Designing a minibinder against a cyanobacterial DUF4325 protein

The target is a DUF4325 domain-containing protein from Cyanophyceae.

Target sequence: MATYIKVYDLCGANCIAAKHATQLYEQIYPILKSGKEVELDFAGTYRFLSIFFNIAIGQLFRDIPAEAIARSLKFTNLDELGQRVNAQVIESAKLYYADENYRKAVDSVMSEQFSYA

Starting binder: SLIRRLSRLIRRFIRLFIESLDDDSDDDDDELFDIEREILDVAREIARERFGDSPDYNITIAYRKDGGDIKFAVIIVASDGEVVAVSASYRSSN

Structure prediction before any mutation:
Amino acid sequence: MATYIKVYDLCGANCIAAKHATQLYEQIYPILKSGKEVELDFAGTYRFLSIFFNIAIGQLFRDIPAEAIARSLKFTNLDELGQRVNAQVIESAKLYYADENYRKAVDSVMSEQFSYA
Amino acid sequence: SLIRRLSRLIRRFIRLFIESLDDDSDDDDDELFDIEREILDVAREIARERFGDSPDYNITIAYRKDGGDIKFAVIIVASDGEVVAVSASYRSSN
Repeated sequence: MATYIKVYDLCGANCIAAKHATQLYEQIYPILKSGKEVELDFAGTYRFLSIFFNIAIGQLFRDIPAEAIARSLKFTNLDELGQRVNAQVIESAKLYYADENYRKAVDSVMSEQFSYA
Repeated sequence: SLIRRLSRLIRRFIRLFIESLDDDSDDDDDELFDIEREILDVAREIARERFGDSPDYNITIAYRKDGGDIKFAVIIVASDGEVVAVSASYRSSN
């Protein structure tokens, strides 16, 4: 029924590397875009960067409705720290794509090319 | 100051993060994790100083890669739209 992905098999214990986050995103995006369910099982994972979740999960909100993601994407065996990091990333992604003022604030910061070279 | 501390942490993070992109080693994983946690802790402290004890602010870590240019920013947005941000950039030509 739902597509099951064991995150440990992709990333090992550490959910840190951008390449692993990109691979995860590329696997789940077409499934979720088609309206099908995905379960991400984090058993055996230990360390979590915010940027890992930004790349793998946050990008989904660009063109998949937040309600559809909430119904179709499940996170299992994610420890308390990972849950907190993931939840904050999701909240920020939802704001970015739904709140014009929030998006403009973020875009303004990210468009400055000479400010802090 | 907290802003200067955050800026130094961000610069260290982006340097290690870029090095990890070119190396399949996980040697820097502990340090990347520790620095990112400290970045978020300092960002929360800045938010409390600037916006008070209310939890009505959002902290996001933004990442952008455009060819050989990478930008990493910590962005704090209050419920009234006020923004505090600290960022650093890396350019492959340097």

The structures and outcomes described here are predictions from a structural model, and none has been verified by measurement.

Step 1. Changing D to Y at position 24 gives the same predicted binding as the starting binder, our first parent. This loop residue gives up a salt bridge to target K19 and lies against target A17 and H20 instead. The exchange seems an even one, and the parent stays.

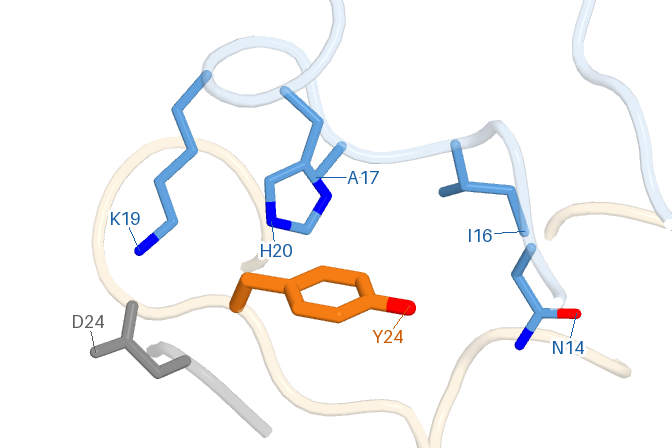
D to Y at position 24 near target A17, K19 and H20, with the old side chain gray, the new one orange and target residues blue. Here and below, any dashes link polar atoms that lie close in one sampled model; some don't hold up in repeat predictions, and the text doesn't count them.

Step 2. With D to K at position 30 and R to Q at position 37, predicted binding is enhanced. Both sit in the second helix. K30 still rests against target R47, although the salt bridge is gone, and Q37 grazes target L81 and V85, where arginine had no lasting contact. A neutral side chain may suit that hydrophobic patch, but the edits cannot be judged separately. The pair becomes part of the parent.

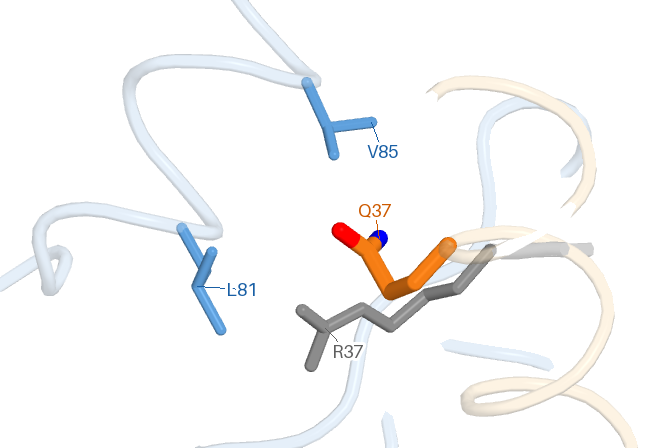
R to Q at position 37, beside target L81 and V85.

Step 3. A to L at position 73 produces much looser predicted binding than the parent. On the second strand, leucine presses into target V109 and M110, which alanine only brushed. Elsewhere, binder F13 loses target I51 and binder L32 loses target L49. I suspect the larger side chain shifts the binder out of its fit, so alanine stays.

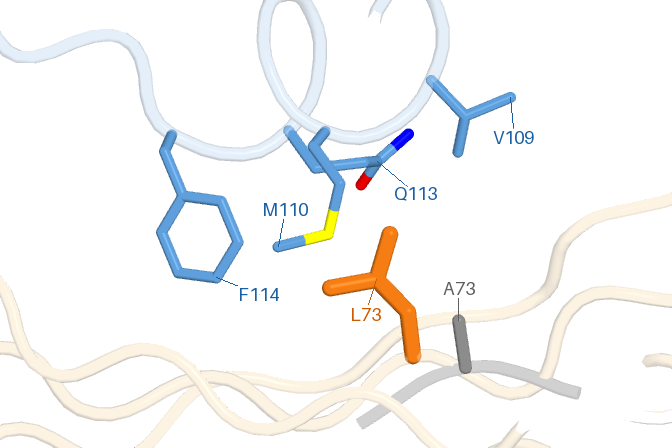
A to L at position 73, with target V109, M110 and F114.

Step 4. For the variant with A to D at position 62, Y to K at position 63, A to L at position 88 and S to T at position 89, predicted affinity declines. The first strand now presents charges to hydrophobic target M110 and I51. On the third strand, L88 reaches target A117, while T89 trades a backbone hydrogen bond with that residue for contact with target F114. The charges are plausible culprits, though no edit is isolated, and all are dropped.

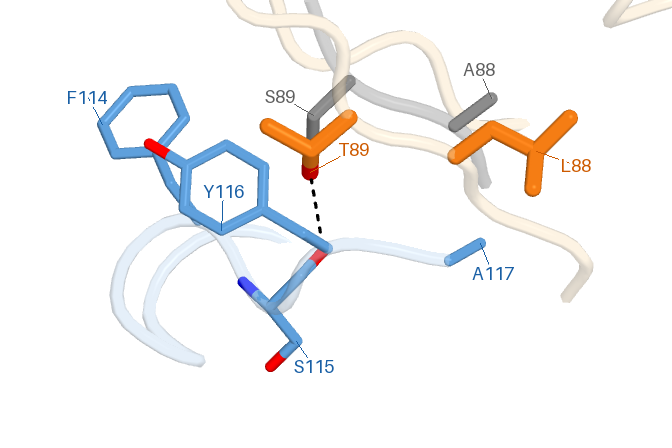
S to T at position 89 and A to L at position 88, along target F114 to A117.

Step 5. The predicted effect of L to Y at position 40 is favorable. From the second helix, leucine hardly reached target Q88, whereas tyrosine lies against it, probably because the ring offers a longer, flatter surface. Binder N58 also gains a hydrogen bond to Q88, and binder D26 engages target N14 and R47. Y40 is carried forward.

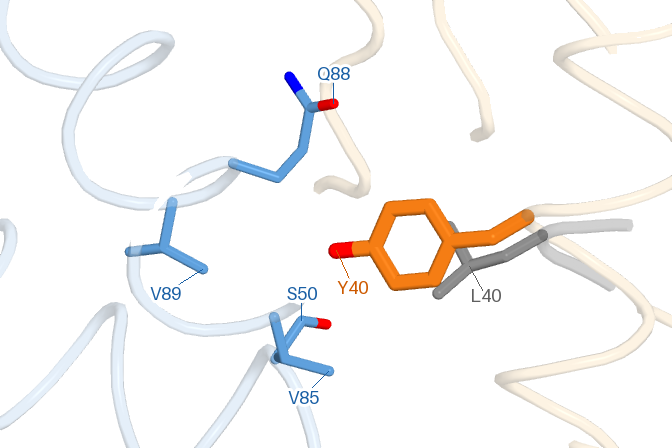
L to Y at position 40, near target V85 and Q88.

Step 6. Together, F to N at position 33, P to E at position 55, T to N at position 60 and A to S at position 85 move predicted binding upward. N33 keeps target R47 and swaps the ring's contacts with target F48 and L81 for a hydrogen bond to the F48 backbone. Binder Q37 settles against L81. N60 retains the hydrogen bond to target Y102 but loses the one to S92. S85 remains against target V109, and loop position 55 stays clear of the target. The backbone bond may help, but the credit belongs to the set, which becomes the new parent.

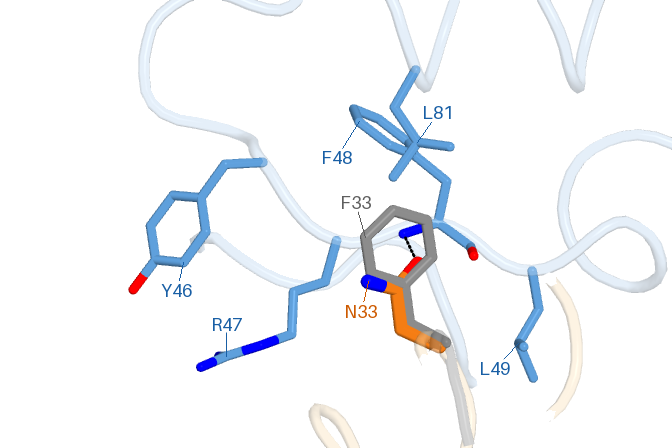
F to N at position 33, among target R47, F48, L49 and L81.

Step 7. With F to M at position 17, Q to Y at position 37, Y to H at position 63 and S to R at position 89, predicted binding is preserved. M17 lets go of target I51, while H63 keeps it and Y37 stays on target L81. R89 forms backbone hydrogen bonds with target S115 and A117. Gains along the target's tail may offset losses around I51, and the parent is unchanged.

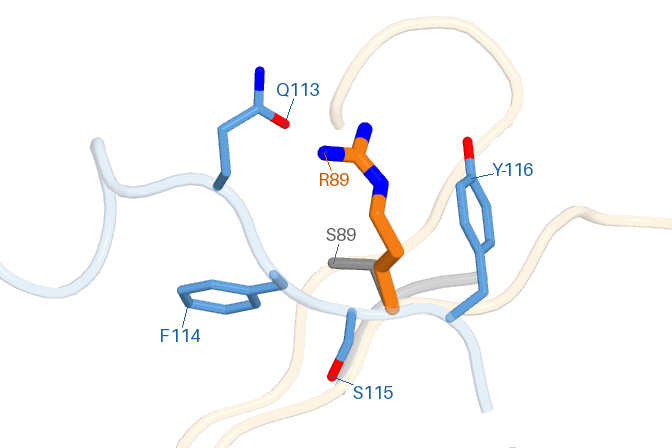
S to R at position 89, beside target F114, S115 and Y116.

Step 8. V to I at position 77 produces equivalent predicted binding. Either side chain sits against target Y102 from the second strand, and the extra carbon finds no new partner. Valine stays.

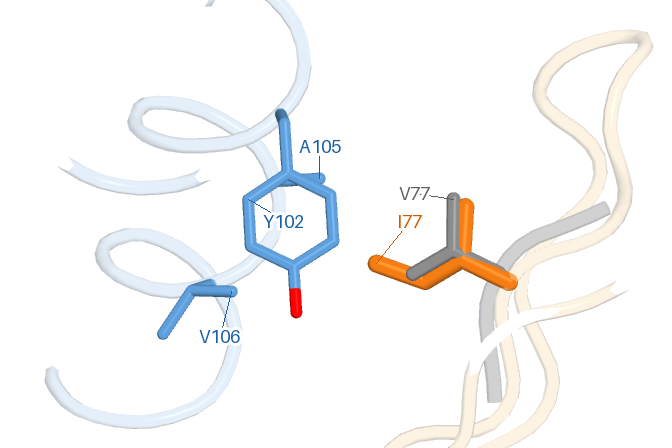
V to I at position 77, facing target Y102, A105 and V106.

Step 9. For I to V at position 75 with V to I at position 77, predicted affinity holds steady. The shorter V75 loses target V106 but keeps V109, and I77 again meets target Y102. This hydrophobic patch seems to tolerate small changes in size, and neither edit is kept.

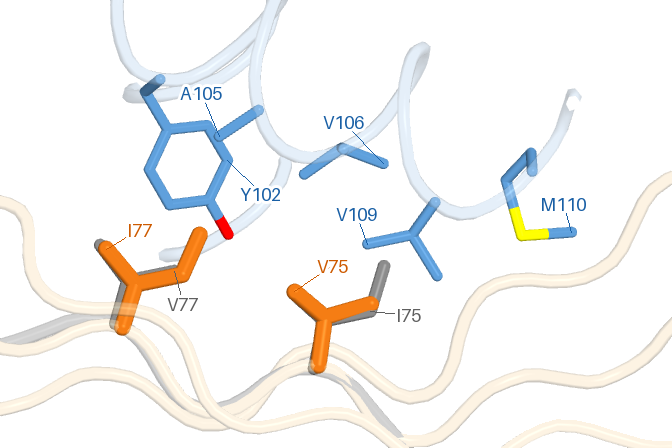
I to V at position 75 and V to I at position 77, opposite target Y102, V106 and V109.

Step 10. F to Y at position 13 with S to L at position 87 has no clear effect on predicted binding. In the first helix, tyrosine covers target L49 as phenylalanine did. L87 reaches target M110, where serine only grazed target F114, but binder K71 loses its hydrogen bond to the target's V109 backbone. The parent stands.

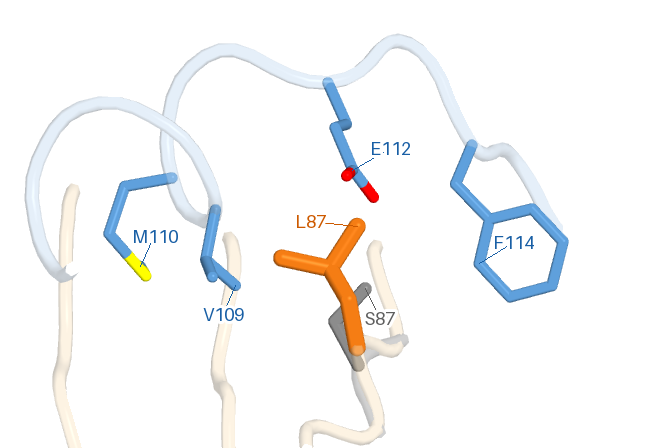
S to L at position 87, near target M110 and F114.

Step 11. K to N at position 65 with V to I at position 77 leaves predicted binding level. Neither residue at 65 holds a contact with the target, and I77 meets target Y102 as before, so there is little to gain. Both edits are set aside.

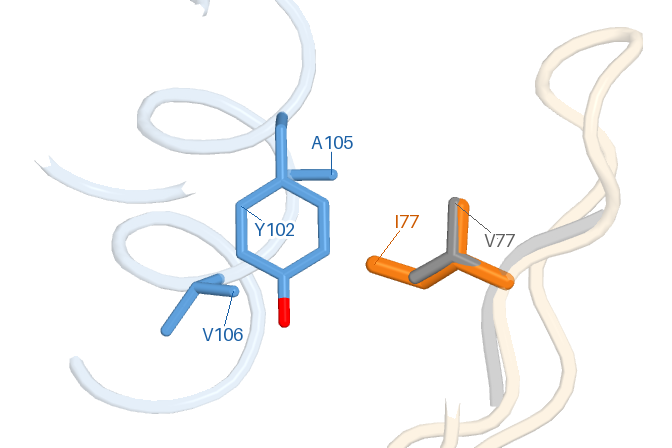
V to I at position 77, with target Y102, A105 and V106.

Step 12. With F to L at position 72, predicted binding is maintained. Leucine only skims target I51, which the ring rested against, and binder K71 loses its contacts with target V109 and M110. New contacts with target L49, S115 and Y116 may compensate. F72 remains.

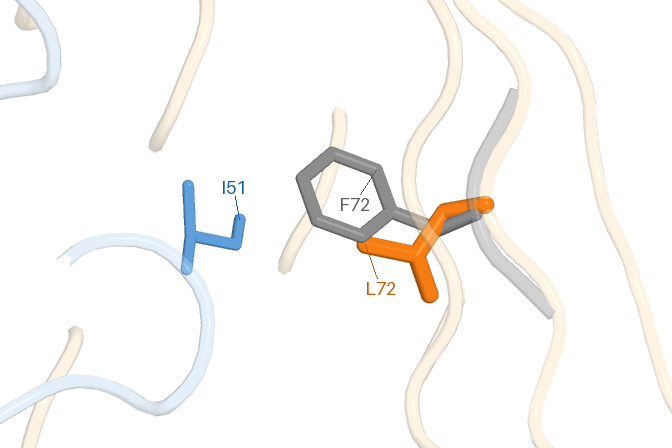
F to L at position 72, beside target I51.

Step 13. R to S at position 64 gives about the same predicted binding as the parent. Serine loses the hydrogen bond to target Y96, the salt bridge to D107 and most of the contact with M110. The contacts don't explain why this costs so little, though exposed polar pairs often gain little over contact with water. The parent keeps R64.

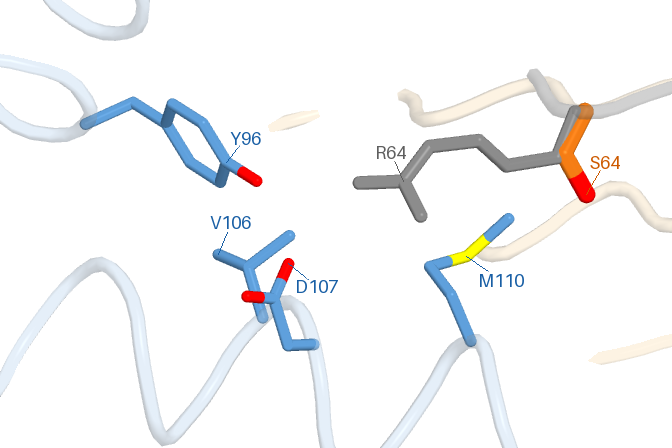
R to S at position 64, with target Y96, D107 and M110.

Step 14. For D to P at position 29, E to R at position 36, R to Y at position 64 and K to V at position 71, predicted affinity declines sharply. The variant cannot be placed reliably on the target, so we have only the old contacts to read. D29 hydrogen-bonded to target N14, E36 to S50, R64 to Y96, and K71 to the backbone of V109 and E112. A proline in the helix or the charge reversal at 36 could be disruptive, but no single edit can be blamed. None is kept.

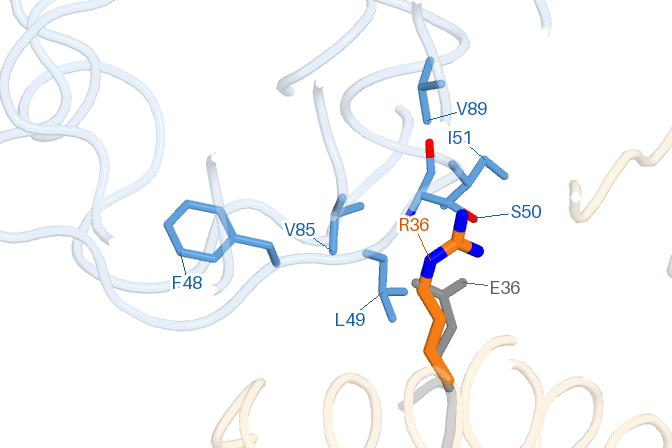
E to R at position 36, laid onto the parent's pose near target L49, S50 and I51.

Step 15. The predicted effect of F to V at position 13 is strongly unfavorable. Valine scarcely reaches target L49, and the salt bridges from binder D26 to target R47 and from binder R64 to target D107 also go. Since tyrosine was tolerated in step 10, a large ring is probably what matters here. F13 stays.

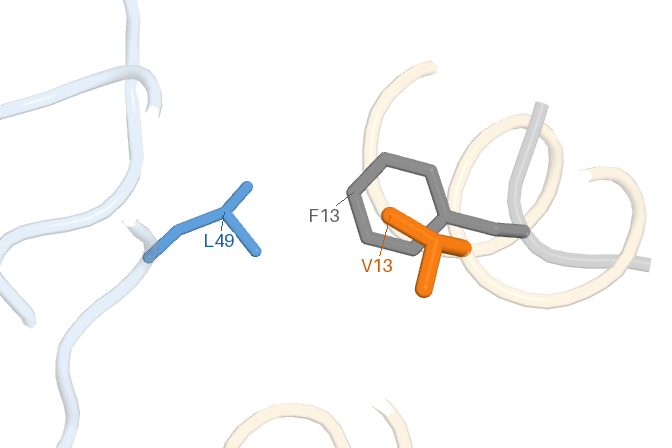
F to V at position 13, opposite target L49.

Step 16. Y to W at position 40 with R to P at position 91 leaves predicted binding unmoved. Tryptophan lies against target Q88 much as tyrosine does, while proline gives up the contact with target Y116. Either ring appears to serve at 40, and the parent is retained.

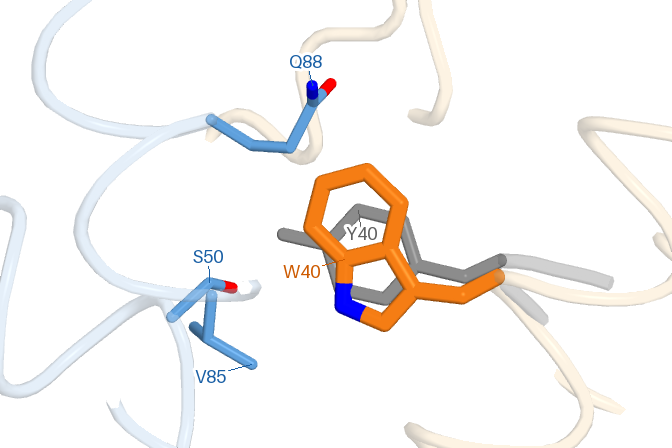
Y to W at position 40, near target V85 and Q88.

The best design is the one from step 6, which combines the edits of steps 2, 5 and 6. Its interface is modelled with confidence, and it is predicted to bind far better than the starting binder.

Final binder: SLIRRLSRLIRRFIRLFIESLDDDSDDDDKELNDIEQEIYDVAREIARERFGDSEDYNINIAYRKDGGDIKFAVIIVASDGEVVSVSASYRSSN

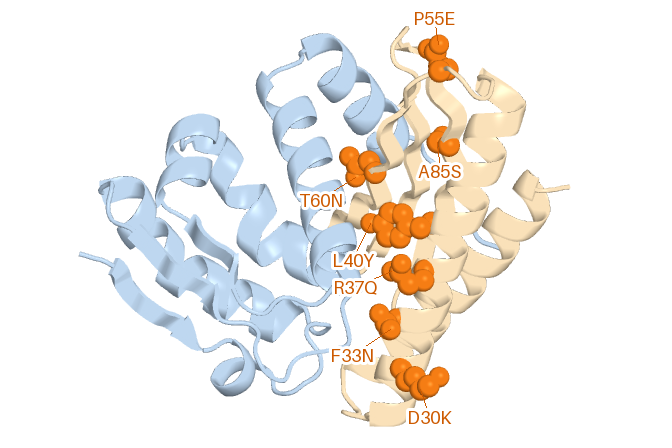
The final complex, with the target pale blue, the binder pale orange and side chains that differ from the start as orange spheres.

For this target, the predictions favor an aromatic ring at binder position 13 against target L49, another at 40 against target Q88, and a small side chain at 73 beside target V109 and M110. These have the support of single edits. Medium hydrophobic residues at 75 and 77 suit the target surface from Y102 to V109, and the backbone of binder 59 and 61 hydrogen-bonds to target Q88, S92 and N54.

Along the second helix, the favored design is largely polar: D26 and D29 meet target N14, N33 bonds to the target's F48 backbone, and E36 bonds to target S50. K30 and Q37 belong here too, though the evidence for all these comes only from grouped edits or modelled contacts.

The predictions argue against shrinking position 13 or enlarging position 73. More tentatively, they discourage charges at 62 and 63, and replacing D29, E36, R64 and K71 together. Extra contacts with the target's tail, from F114 to A117, bring no clear predicted gain in the combinations tried.